The target is a Toprim domain-containing protein from an unclassified member of Candidatus Bathyarchaeota, an archaeal group. Toprim folds are best known from topoisomerases and primases.

The target chain reads: MGVPIIVEGVNDLKALSKLNVRGDIILAKASGKTLLGLLREIEGRSKPEVILLLDFDRRGREWTRLLVENLERDRIKPNITYWRELRNLAGREVKDIEGLSTCVETLKRRVKRA

The site lies mostly on helices and is crowded with charge. Arg58, Arg61, Arg65, Arg73, Arg84 and Arg87 supply positive charge, while Glu62, Glu69, Glu72 and Asp74 supply negative charge. Between them sit greasier spots: Leu35, Leu36, Leu66, Val68, Ile80 and Trp83.

The binder is an antibody Fv, a heavy and a light variable domain. Binder residues carry the prefix H: or L:, and any residue without a prefix belongs to the target. Numbering simply runs along each chain.

The starting design reads: VH: EVQLQQSGPVLVKPGASVKISCKASGYTFTQLYIHWVRQSNGKSLEWIGRIYPDDDDTSYKHNFKDKASLTVDKSSSTAYMELHSLTSEDSAVYYCARDFFTYWGQGTTLTVSS VL: QAVVTQESALTTSPGETVTLTCRSSTGPEDLNHFMNWVQEKPDHLFTGLIAGLGRRTPGVPARFSGSLIGDKAALTITGAQTEDEAIYFCALDDSDIGVFGGGTKLTVL

In silico complex, binder last:
């Protein structure tokens, strides 16, 4: 596995840690990092896939747009499946504990080191 | 290969509504905007609006807010534009384009004639 | 709202280098991140040339390059060819609004 995960900042890293998600986590908004610098880090991992978990606000959407456009151009699959599932589950009035558990466990399996 | 395939030409009378489709393939449909653009007689392009397929977030140029309605069907990777209360001034070729205008549909000719 | 301004027409010859320019009324920072160049060929054939961090769309010939020159976005064709005769649009695309320039008709004689 060992699929890299892109998150926006340290709060997202802490949230993943609380869910026991461990792996190669790259912070998009590390001090002084540009979008091109982030792309270079992703490409340097030499993985055919990357998981995007950027924030849902306007800036996170802008970065996601640019990342998806450039990653697909570079033949790296941008995976947004877990982002959508987590957002959908978090937005429900009725708890879907089974669905949330499954999504988190699947994410853990994809990001574990081989 | 990225492709945007639009529905065929439409001839309607003033006052009618039409729905134009744009089927996308070859990329991550939900994470890039679909833009709608028209070109009337002459060479200028008019941006109509765009939709983010993941959450249906839309934005329209002000003069199109009551003219156009943008939707998507994520399961078929298809974007739609419905145009309302058509007049002869709406006769044009209508295009869908992927985010950053990188890939374009072939165009849908709309003729509004008495 | 933003106004995007382009030359209306330019003429060049095969083998020459030609530069098309594009200015936004909102300033050069919008052009740097969201500058896009689109080619229109006969029969309404639209192709994105330069988009997303100034990179060429896959399949676009290397003679096309995008840059910033002062307060303008620039599309440079190094070694123009007869098939480059077309209309070229500069497009501003931020997350909320798209704006097209009026287009530059390039003639290659």
């Amino acid at each position: 596995m060992g699929v890299p995960i892109i998150v926006e900042g340290v709060n997202d890293l802490k949230a993943l840690s609380k869910l026991n998600v461990r792996g190669d986590i790259i912070l998009a908004k590390a001090s002084g990092k540009t979008l091109l610098g982030l792309l270079r880090e992703i490409e340097g991992r030499s993985k055919p896939e990357v998981i995007l978990l950027l924030d849902f606000d306007r800036r996170g959407r802008e970065w996601t747009r640019l990342l998806v456009e450039n990653l697909e151009r570079d033949r790296i699959k941008p995976n947004i499946t877990y982002w959508r599932e987590l957002r959908n589950l978090a937005g429900r009035e009725v708890k879907d504990i089974e669905g949330l558990s499954t999504c988190v466990e699947t994410l853990k399996r994809r990001v574990k080191r081989a | 290969e990225v492709q945007l395939q639009q529905s065929g030409p439409v001839l309607v009378k003033p006052g009618a509504s039409v729905k134009i489709s744009c089927k996308a393939s070859g990329y991550t449909f939900t994470q890039l905007y679909i833009h709608w653009v028209r070109q009337s007689n002459g060479k200028s392009l008019e941006w109509i609006g765009r939709i983010y397929p993941d959450d249906d977030d839309t934005s329209y140029k002000h003069n199109f807010k009551d003219k156009a309605s943008l939707t998507v069907d994520k399961s078929s990777s298809t974007a739609y534009m419905e145009l309302h209360s058509l007049t002869s001034e709406d006769s044009a070729v209508y295009y869908c384009a992927r985010d950053f205008f990188t890939y374009w549909g072939q165009g849908t000719t709309l003729t509004v004639s008495s | 709202q933003a106004v995007v301004t382009q030359e209306s027409a330019l003429t060049t010859s095969p083998g020459e280098t030609v530069t098309l320019t594009c200015r936004s009324s909102t300033g050069p920072e919008d052009l740097n991140h969201f500058m896009n160049w689109v080619q229109e060929k006969p029969d309404h054939l639209f192709t994105g040339l330069i988009a997303g961090l100034g990179r060429r769309t896959p399949g676009v010939p290397a003679r096309f390059s995008g840059s910033l020159i002062g307060d303008k976005a620039a599309l440079t064709i190094t070694g123009a060819q007869t098939e480059d005769e077309a209309i070229y649009f500069c497009a501003l695309d931020d997350s909320d609004i798209g704006v097209f320039g009026g287009g530059t008709k390039l003639t290659v004689l």

Everything here is computed: the structures and the verdicts on binding come from a model, not from a bench measurement. In each round, one or two changes are made to the best design so far, which we call the parent. Try to answer each question before reading on.

Which better describes the H:T28V + H:T102V variant: a predicted stronger binder than the parent, or a weaker one? A much weaker one, by prediction, so the parent stays. In the parent, H:Thr28 in CDR-H1 hydrogen-bonds to Glu72 through both its backbone and its side chain, while H:Thr102 in CDR-H3 only grazes Glu69. Valine's side chain cannot hydrogen-bond, which may cost something at Glu72. The model finds no placement it trusts for this variant, though, and the two changes can't be separated.

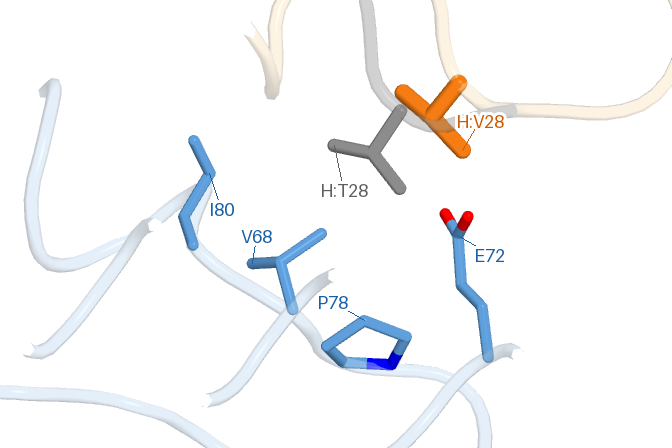
H:T28V near the target's Val68, Glu72, Pro78 and Ile80, with the old side chain in gray, the new one in orange and the target's residues in blue. In every panel, a dashed line is a polar contact in that particular model; the description keeps to bonds found in a majority of the models.

Does H:D54W + L:R55D improve predicted binding to the target? No, it is expected to make binding much worse, and the parent is kept. H:Asp54 in CDR-H2 forms salt bridges with Arg84 and Arg87. L:Arg55 in CDR-L2 pairs with Asp74 and hydrogen-bonds to Asn70. Tryptophan gives up the first negative charge, and aspartate turns the second position's charge around, facing Asp74 with its own kind. That probably hurts, but without a trusted placement the blame can't be divided.

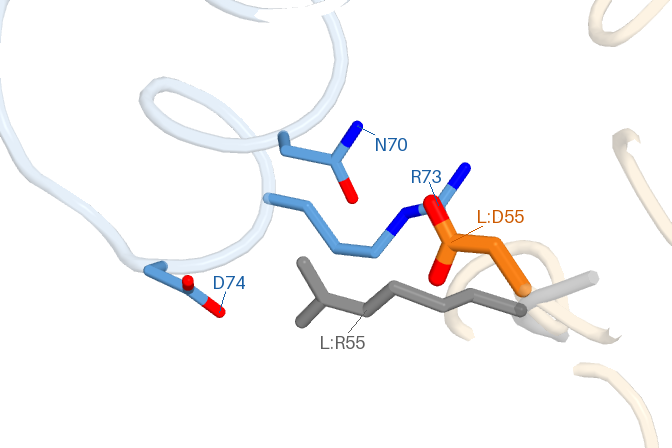
L:R55D, laid onto the parent's placement, near the target's Asn70, Arg73 and Asp74.

What is the predicted binding outcome of H:L32W + L:A51Y? A large reduction, so the parent carries on unchanged. H:Leu32 in CDR-H1 nestles against Arg65 and Val68. L:Ala51, a framework residue beside CDR-L2, gives a backbone hydrogen bond to Arg73. Both replacements are far bulkier, so crowding is a fair guess, but again there is no reliable placement to check it against.

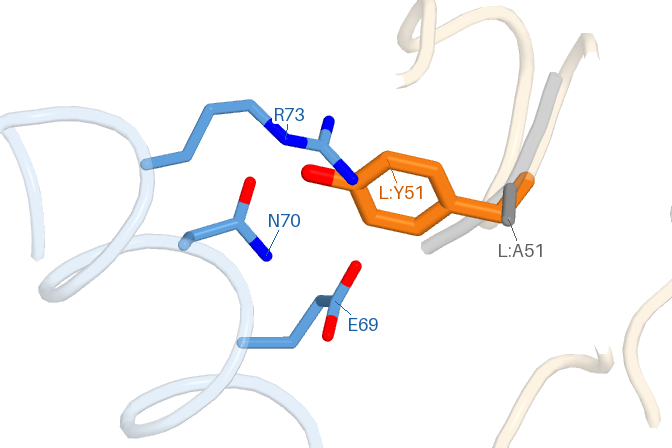
L:A51Y, laid onto the parent's placement, near the target's Glu69, Asn70 and Arg73.

How is the predicted favorability of binding affected by L:R55Y? It goes down, plainly though not drastically, and the parent stays. This time the change is alone, so the result belongs to this position. Tyrosine has no positive charge with which to answer Asp74, and losing that pairing is the likely cost. The variant's own contacts can't be read with confidence.

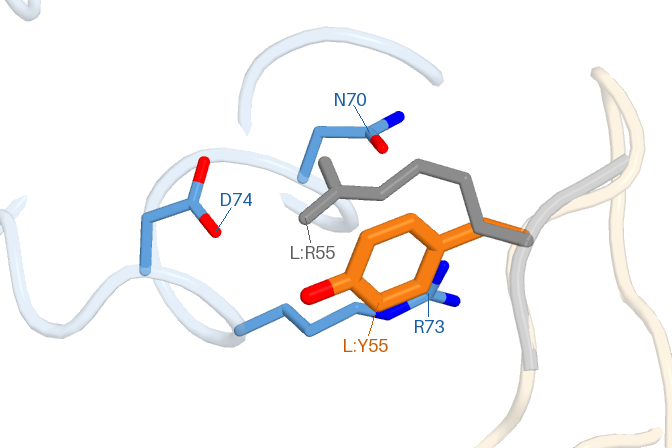
L:R55Y, laid onto the parent's placement, near the target's Asn70, Arg73 and Asp74.

Should we expect H:T30E + H:Q31M to boost binding? Yes, the prediction is a large boost, and both changes go into the new parent. H:Thr30 in CDR-H1 had a hydrogen bond to Arg84; H:Glu30 now makes a salt bridge there and also rests against Ile80. Its neighbor H:Gln31 touched Val68 and Ile80, and H:Met31 reaches Thr64 and Trp83 as well. Opposite charge at the arginine and a greasy side chain in a greasy patch both seem to suit the site. The pair arrived together, so neither can claim the gain, and H:Asp54 gives up its bridge to Arg84 along the way.

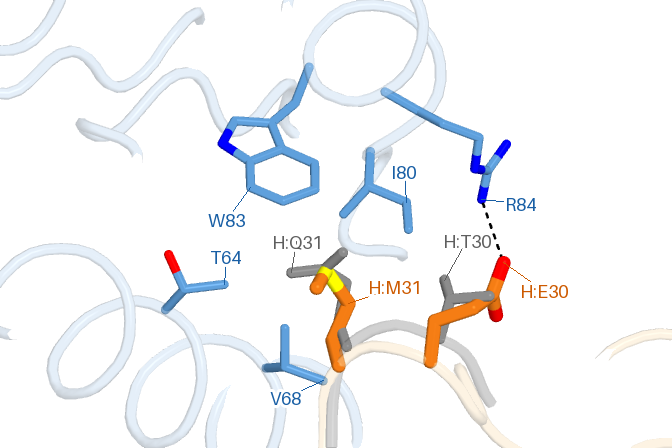
H:T30E and H:Q31M near the target's Thr64, Val68, Ile80, Trp83 and Arg84.

Which better describes the H:D55E + L:R55L variant: a predicted stronger binder than the parent, or a weaker one? A weaker one, by prediction, and the parent is retained. On the heavy chain, H:Asp55 in CDR-H2 only brushes Arg61, and glutamate makes a salt bridge to it. On the light chain, L:Arg55 had salt bridges to Glu43 and Asp74 and a hydrogen bond to Asn70; leucine keeps only the contact with Arg73. The lost light-chain polar contacts probably outweigh the heavy-chain gain.

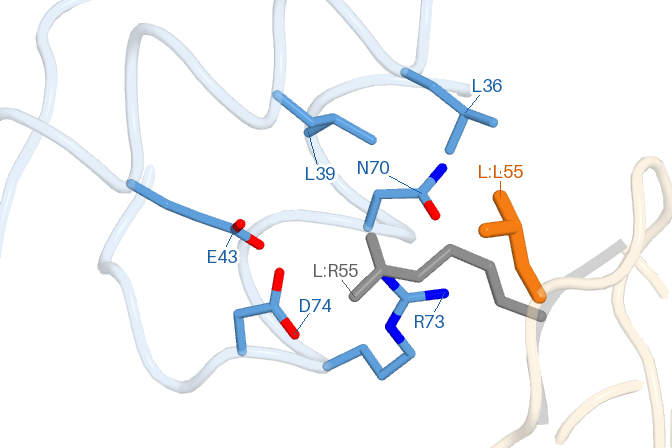
L:R55L near the target's Leu36, Leu39, Glu43, Asn70, Arg73 and Asp74.

Does L:R55M + L:D96L improve predicted binding? No, it is expected to make binding much worse, so nothing is carried forward. L:Met55 still leans on Arg73 but loses the bridges to Glu43 and Asp74. L:Asp96 in CDR-L3 loses its salt bridge with Arg58, and leucine there hardly meets that arginine. Two charged partners go unanswered at once, a plausible reason for the size of the drop, though the shares are unknown.

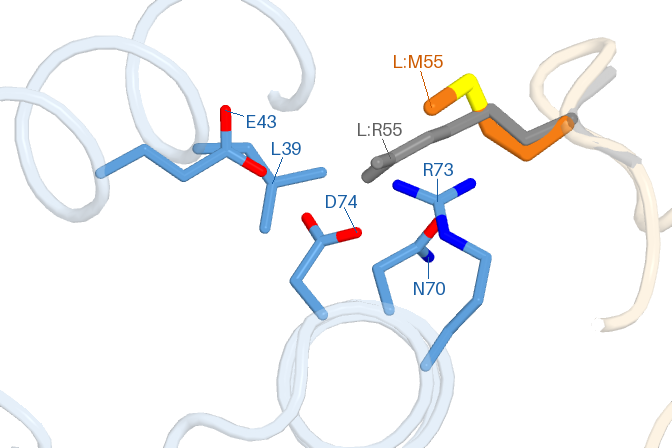
L:R55M near the target's Leu39, Glu43, Asn70, Arg73 and Asp74.

What is the predicted binding outcome of H:D54E? An improvement, and this variant becomes the parent. Glutamate keeps the negative charge but is one carbon longer. Before and after, the residue lies against Trp83 and forms a salt bridge with Arg87. The only listed gain is elsewhere, where L:Leu53 now touches Leu36. The contacts therefore don't really explain the improvement; the longer side chain may simply fit the spot more comfortably.

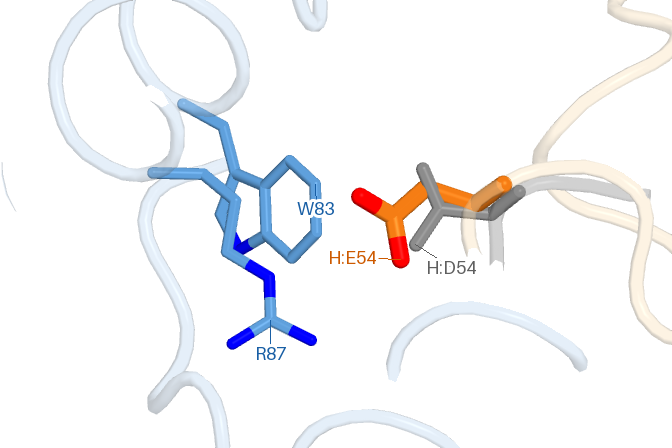
H:D54E near the target's Trp83 and Arg87.

How is the predicted favorability of binding affected by H:L32I + H:Y52I? It goes down sharply, and the parent stands. H:Leu32 rests on Arg65 and Val68, while H:Tyr52 in CDR-H2 lies across Arg61 and Arg65. Isoleucine is close to leucine in size and character, but it is no match for tyrosine's broad aromatic ring. That points suspicion at position 52, without proving it, since the variant has no dependable placement.

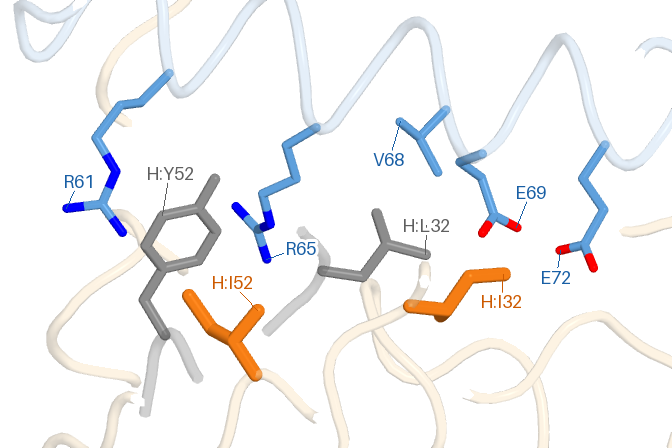
H:L32I and H:Y52I near the target's Arg61, Arg65, Val68, Glu69 and Glu72.

Should we expect H:Y52Q + L:R55F to boost binding? No, a large decline is predicted, and the parent is unchanged. H:Gln52 swaps the ring's contact with Arg61 and Arg65 for a hydrogen bond to Arg61. L:Phe55 gains Leu36 and keeps Arg73, but loses Asn70 and the salt bridge with Asp74. Losing an aromatic surface on one chain and a positive charge on the other is a likely cause, in unknown proportions.

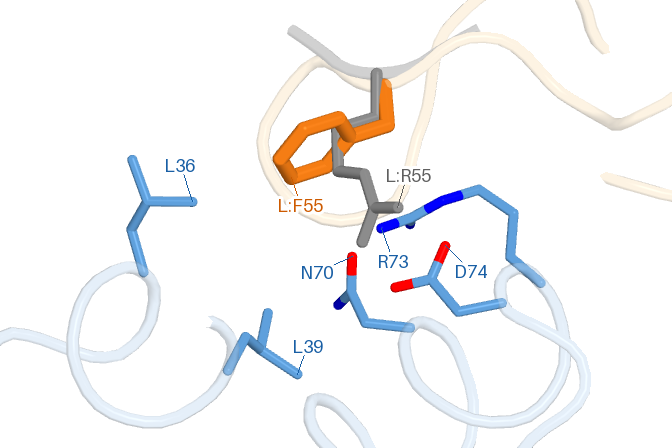
L:R55F near the target's Leu36, Leu39, Asn70, Arg73 and Asp74.

Which better describes the H:R98M + L:P58L variant: a predicted stronger binder than the parent, or a weaker one? A far weaker one, the model predicts, so the parent remains. H:Arg98 in CDR-H3 makes salt bridges with Glu69 and Glu72, and L:Pro58 rests on Arg73. Methionine is long but uncharged, so it can't replace those bridges. This is the likelier cost, although no trusted placement exists and the proline change is tangled up in the result.

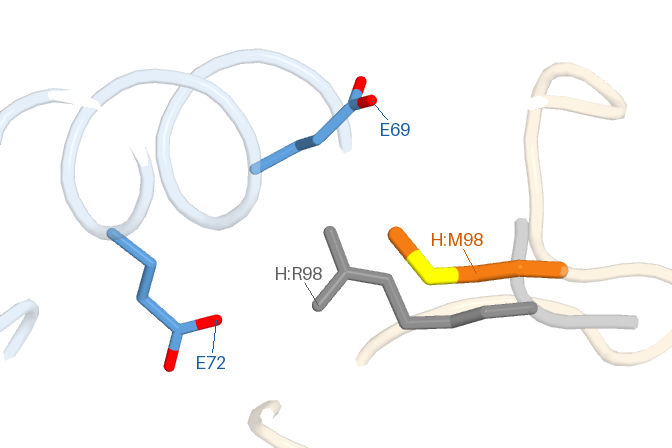
H:R98M near the target's Glu69 and Glu72.

Does H:L32K improve predicted binding? No, it is expected to make binding much worse, and the parent is kept. This one is instructive because H:Lys32 does form salt bridges, with Glu69 and Glu72. But leucine's contact with Arg65 and Val68 disappears, and H:Thr28 loses its hydrogen bonds to Glu72 and its contact with Ile80. A positive charge near Arg65 is probably unwelcome, and new bridges don't make up for the disruption.

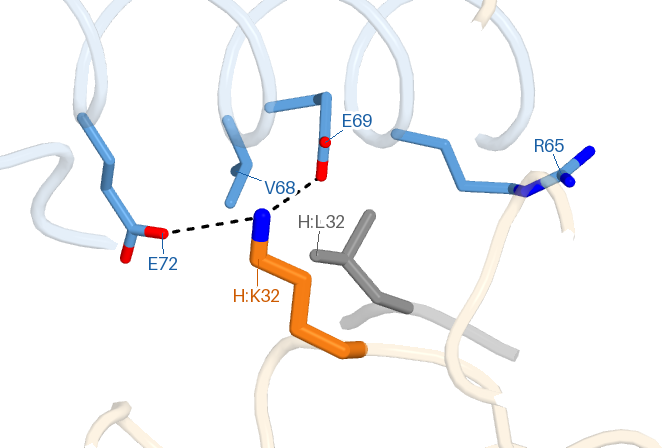
H:L32K near the target's Arg65, Val68, Glu69 and Glu72.

What is the predicted binding outcome of H:T28V + L:G52S? An improvement, and both changes join the parent. H:Val28 gives up the hydrogen bonds to Glu72 but keeps its contact with Ile80, a sensible partner for a greasy side chain. L:Gly52 in CDR-L2 had no steady contact; L:Ser52 hydrogen-bonds to Asn70 and, through its backbone, to Arg73. Either change might be responsible. Notice that H:T28V appeared earlier in a losing pair, with another partner and an older parent.

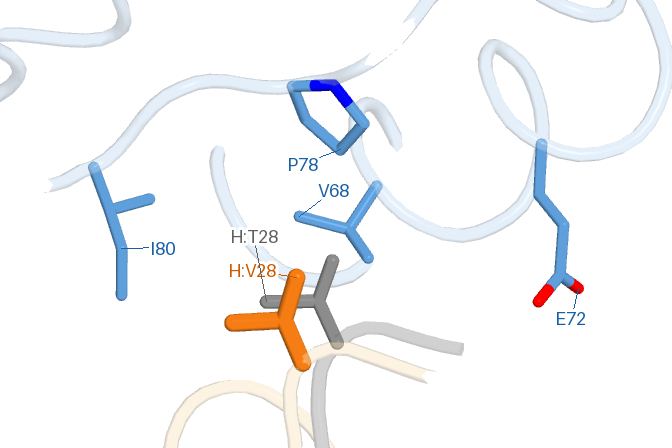
H:T28V near the target's Val68, Glu72, Pro78 and Ile80.

How is the predicted favorability of binding affected by H:V28T + L:D93Q? It is essentially unaffected, so the parent stays. Threonine regains a hydrogen bond to Glu72 and still touches Ile80. L:Asp93 in CDR-L3 loses its salt bridge with Arg65, and glutamine, being neutral, makes little contact there. A small gain and a small loss may cancel, or neither may matter much.

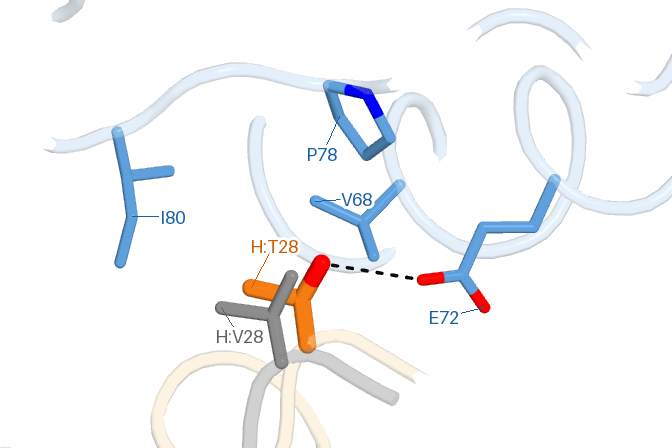
H:V28T near the target's Val68, Glu72, Pro78 and Ile80.

Should we expect L:P28L + L:S52G to boost binding? No, no real change is predicted, and the parent holds. L:Pro28 in CDR-L1 has no steady contact with the target, and neither does leucine. L:Gly52 loses serine's hydrogen bonds to Asn70 and Arg73, yet the prediction hardly moves. Those bonds may be worth little, unless the leucine quietly compensates.

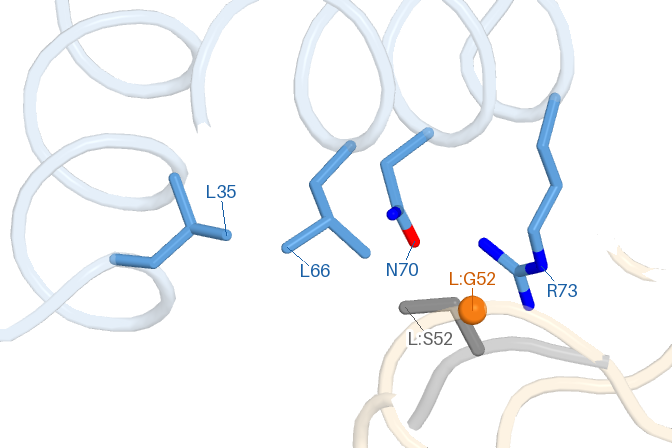
L:S52G near the target's Leu35, Leu66, Asn70 and Arg73.

Which better describes the H:Y52N variant: a predicted stronger binder than the parent, or a weaker one? A far weaker one, by prediction, and the parent stays. Here position 52 is tested alone. Asparagine is small and has no ring, so it only skims Arg61 and loses Arg65. H:Asp57's salt bridge with Arg61 vanishes too. The lost aromatic contact is the likely root of the trouble.

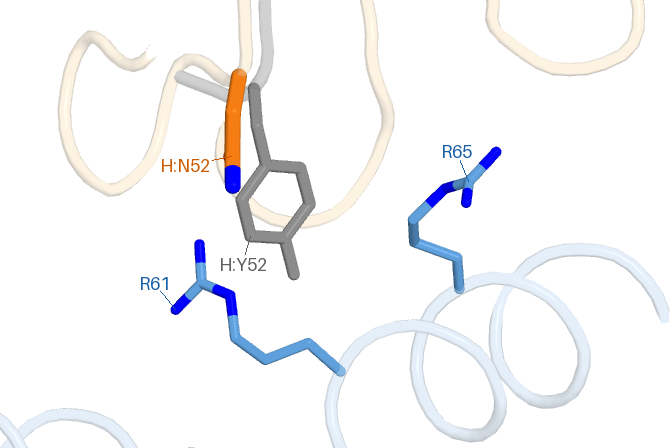
H:Y52N near the target's Arg61 and Arg65.

Does L:G98A improve predicted binding? No, it is roughly neutral, and the parent is unchanged. L:Gly98 sits in CDR-L3 but has no steady contact with the target, and alanine adds only a methyl group that finds none either. With nothing touched, little change is what we would expect.

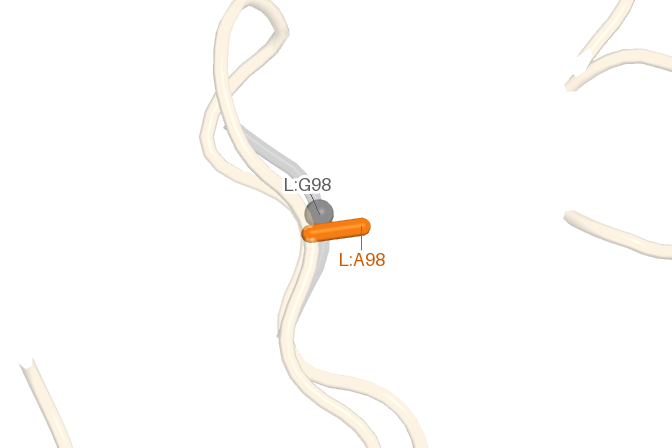
L:G98A, with no target residue close enough to be drawn.

What is the predicted binding outcome of H:R98G? A large reduction, so the parent stands. Glycine has no side chain to reach the target, and the salt bridges with Glu69 and Glu72 go with the arginine. H:Asp55 picks up a bridge to Arg87, but that evidently doesn't compensate. With this change made alone, the loss of positive charge is the natural suspect.

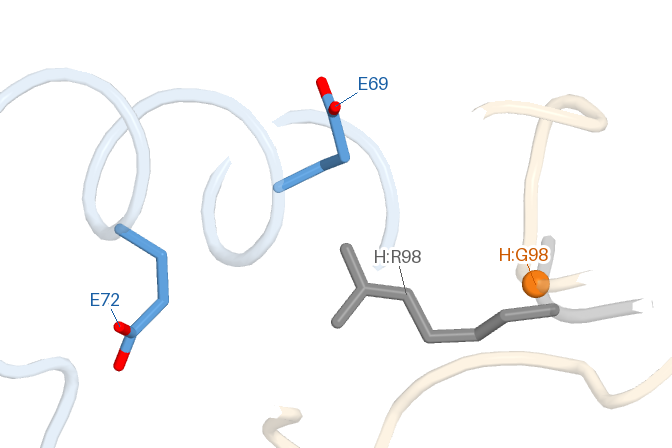
H:R98G near the target's Glu69 and Glu72.

The best design, then, is the parent that came out of the H:T28V + L:G52S round. It carries H:T28V, H:T30E, H:Q31M, H:D54E and L:G52S, and is predicted to bind far better than the start.

The final design reads: VH: EVQLQQSGPVLVKPGASVKISCKASGYVFEMLYIHWVRQSNGKSLEWIGRIYPEDDDTSYKHNFKDKASLTVDKSSSTAYMELHSLTSEDSAVYYCARDFFTYWGQGTTLTVSS VL: QAVVTQESALTTSPGETVTLTCRSSTGPEDLNHFMNWVQEKPDHLFTGLIASLGRRTPGVPARFSGSLIGDKAALTITGAQTEDEAIYFCALDDSDIGVFGGGTKLTVL

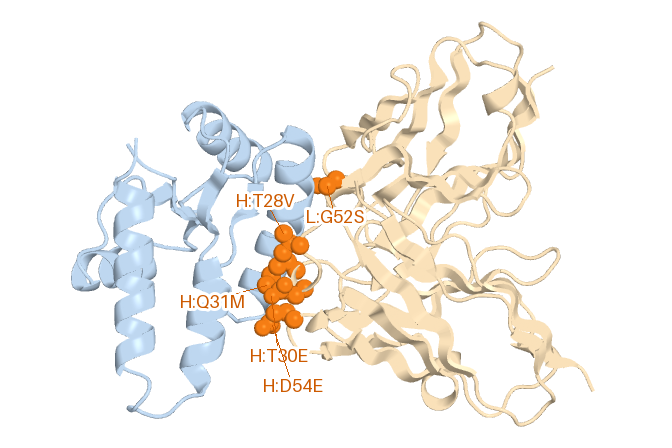
The whole final complex, with the target in pale blue, the binder in pale orange and the side chains that differ from the start as orange spheres.

So what does this target want from a binder? The predictions favor matching its charges one by one. H:Arg98 should stay positive to face Glu69 and Glu72: removing it alone is costly. L:Arg55 should stay too, facing Asp74 beside Asn70; tyrosine alone is worse there, and every other replacement sat in a losing pair. Toward the arginines, the binder wants acids: glutamate does better than aspartate at H:54, and H:Glu30 meets Arg84 in a winning pair. L:Asp96 faces Arg58 and is probably worth keeping, though its one test was a paired change.

Shape and greasiness matter as well. H:Tyr52 needs its aromatic ring over Arg61 and Arg65, since asparagine alone fails badly and isoleucine and glutamine fail in pairs. H:Leu32 should stay greasy and modest in size: lysine alone is much worse, while the tryptophan and isoleucine results are clouded by their partners. H:Met31 suits the patch around Ile80 and Trp83, with its credit shared with H:Glu30.

Other places look forgiving. H:28 accepts valine or threonine in the later design, L:52 accepts serine or glycine, and L:98 tolerates alanine, with the first two judged only in pairs. What to avoid, then, is trading away a charge that has a partner, shrinking the ring at H:52, or assuming that a new salt bridge pays for a lost snug fit.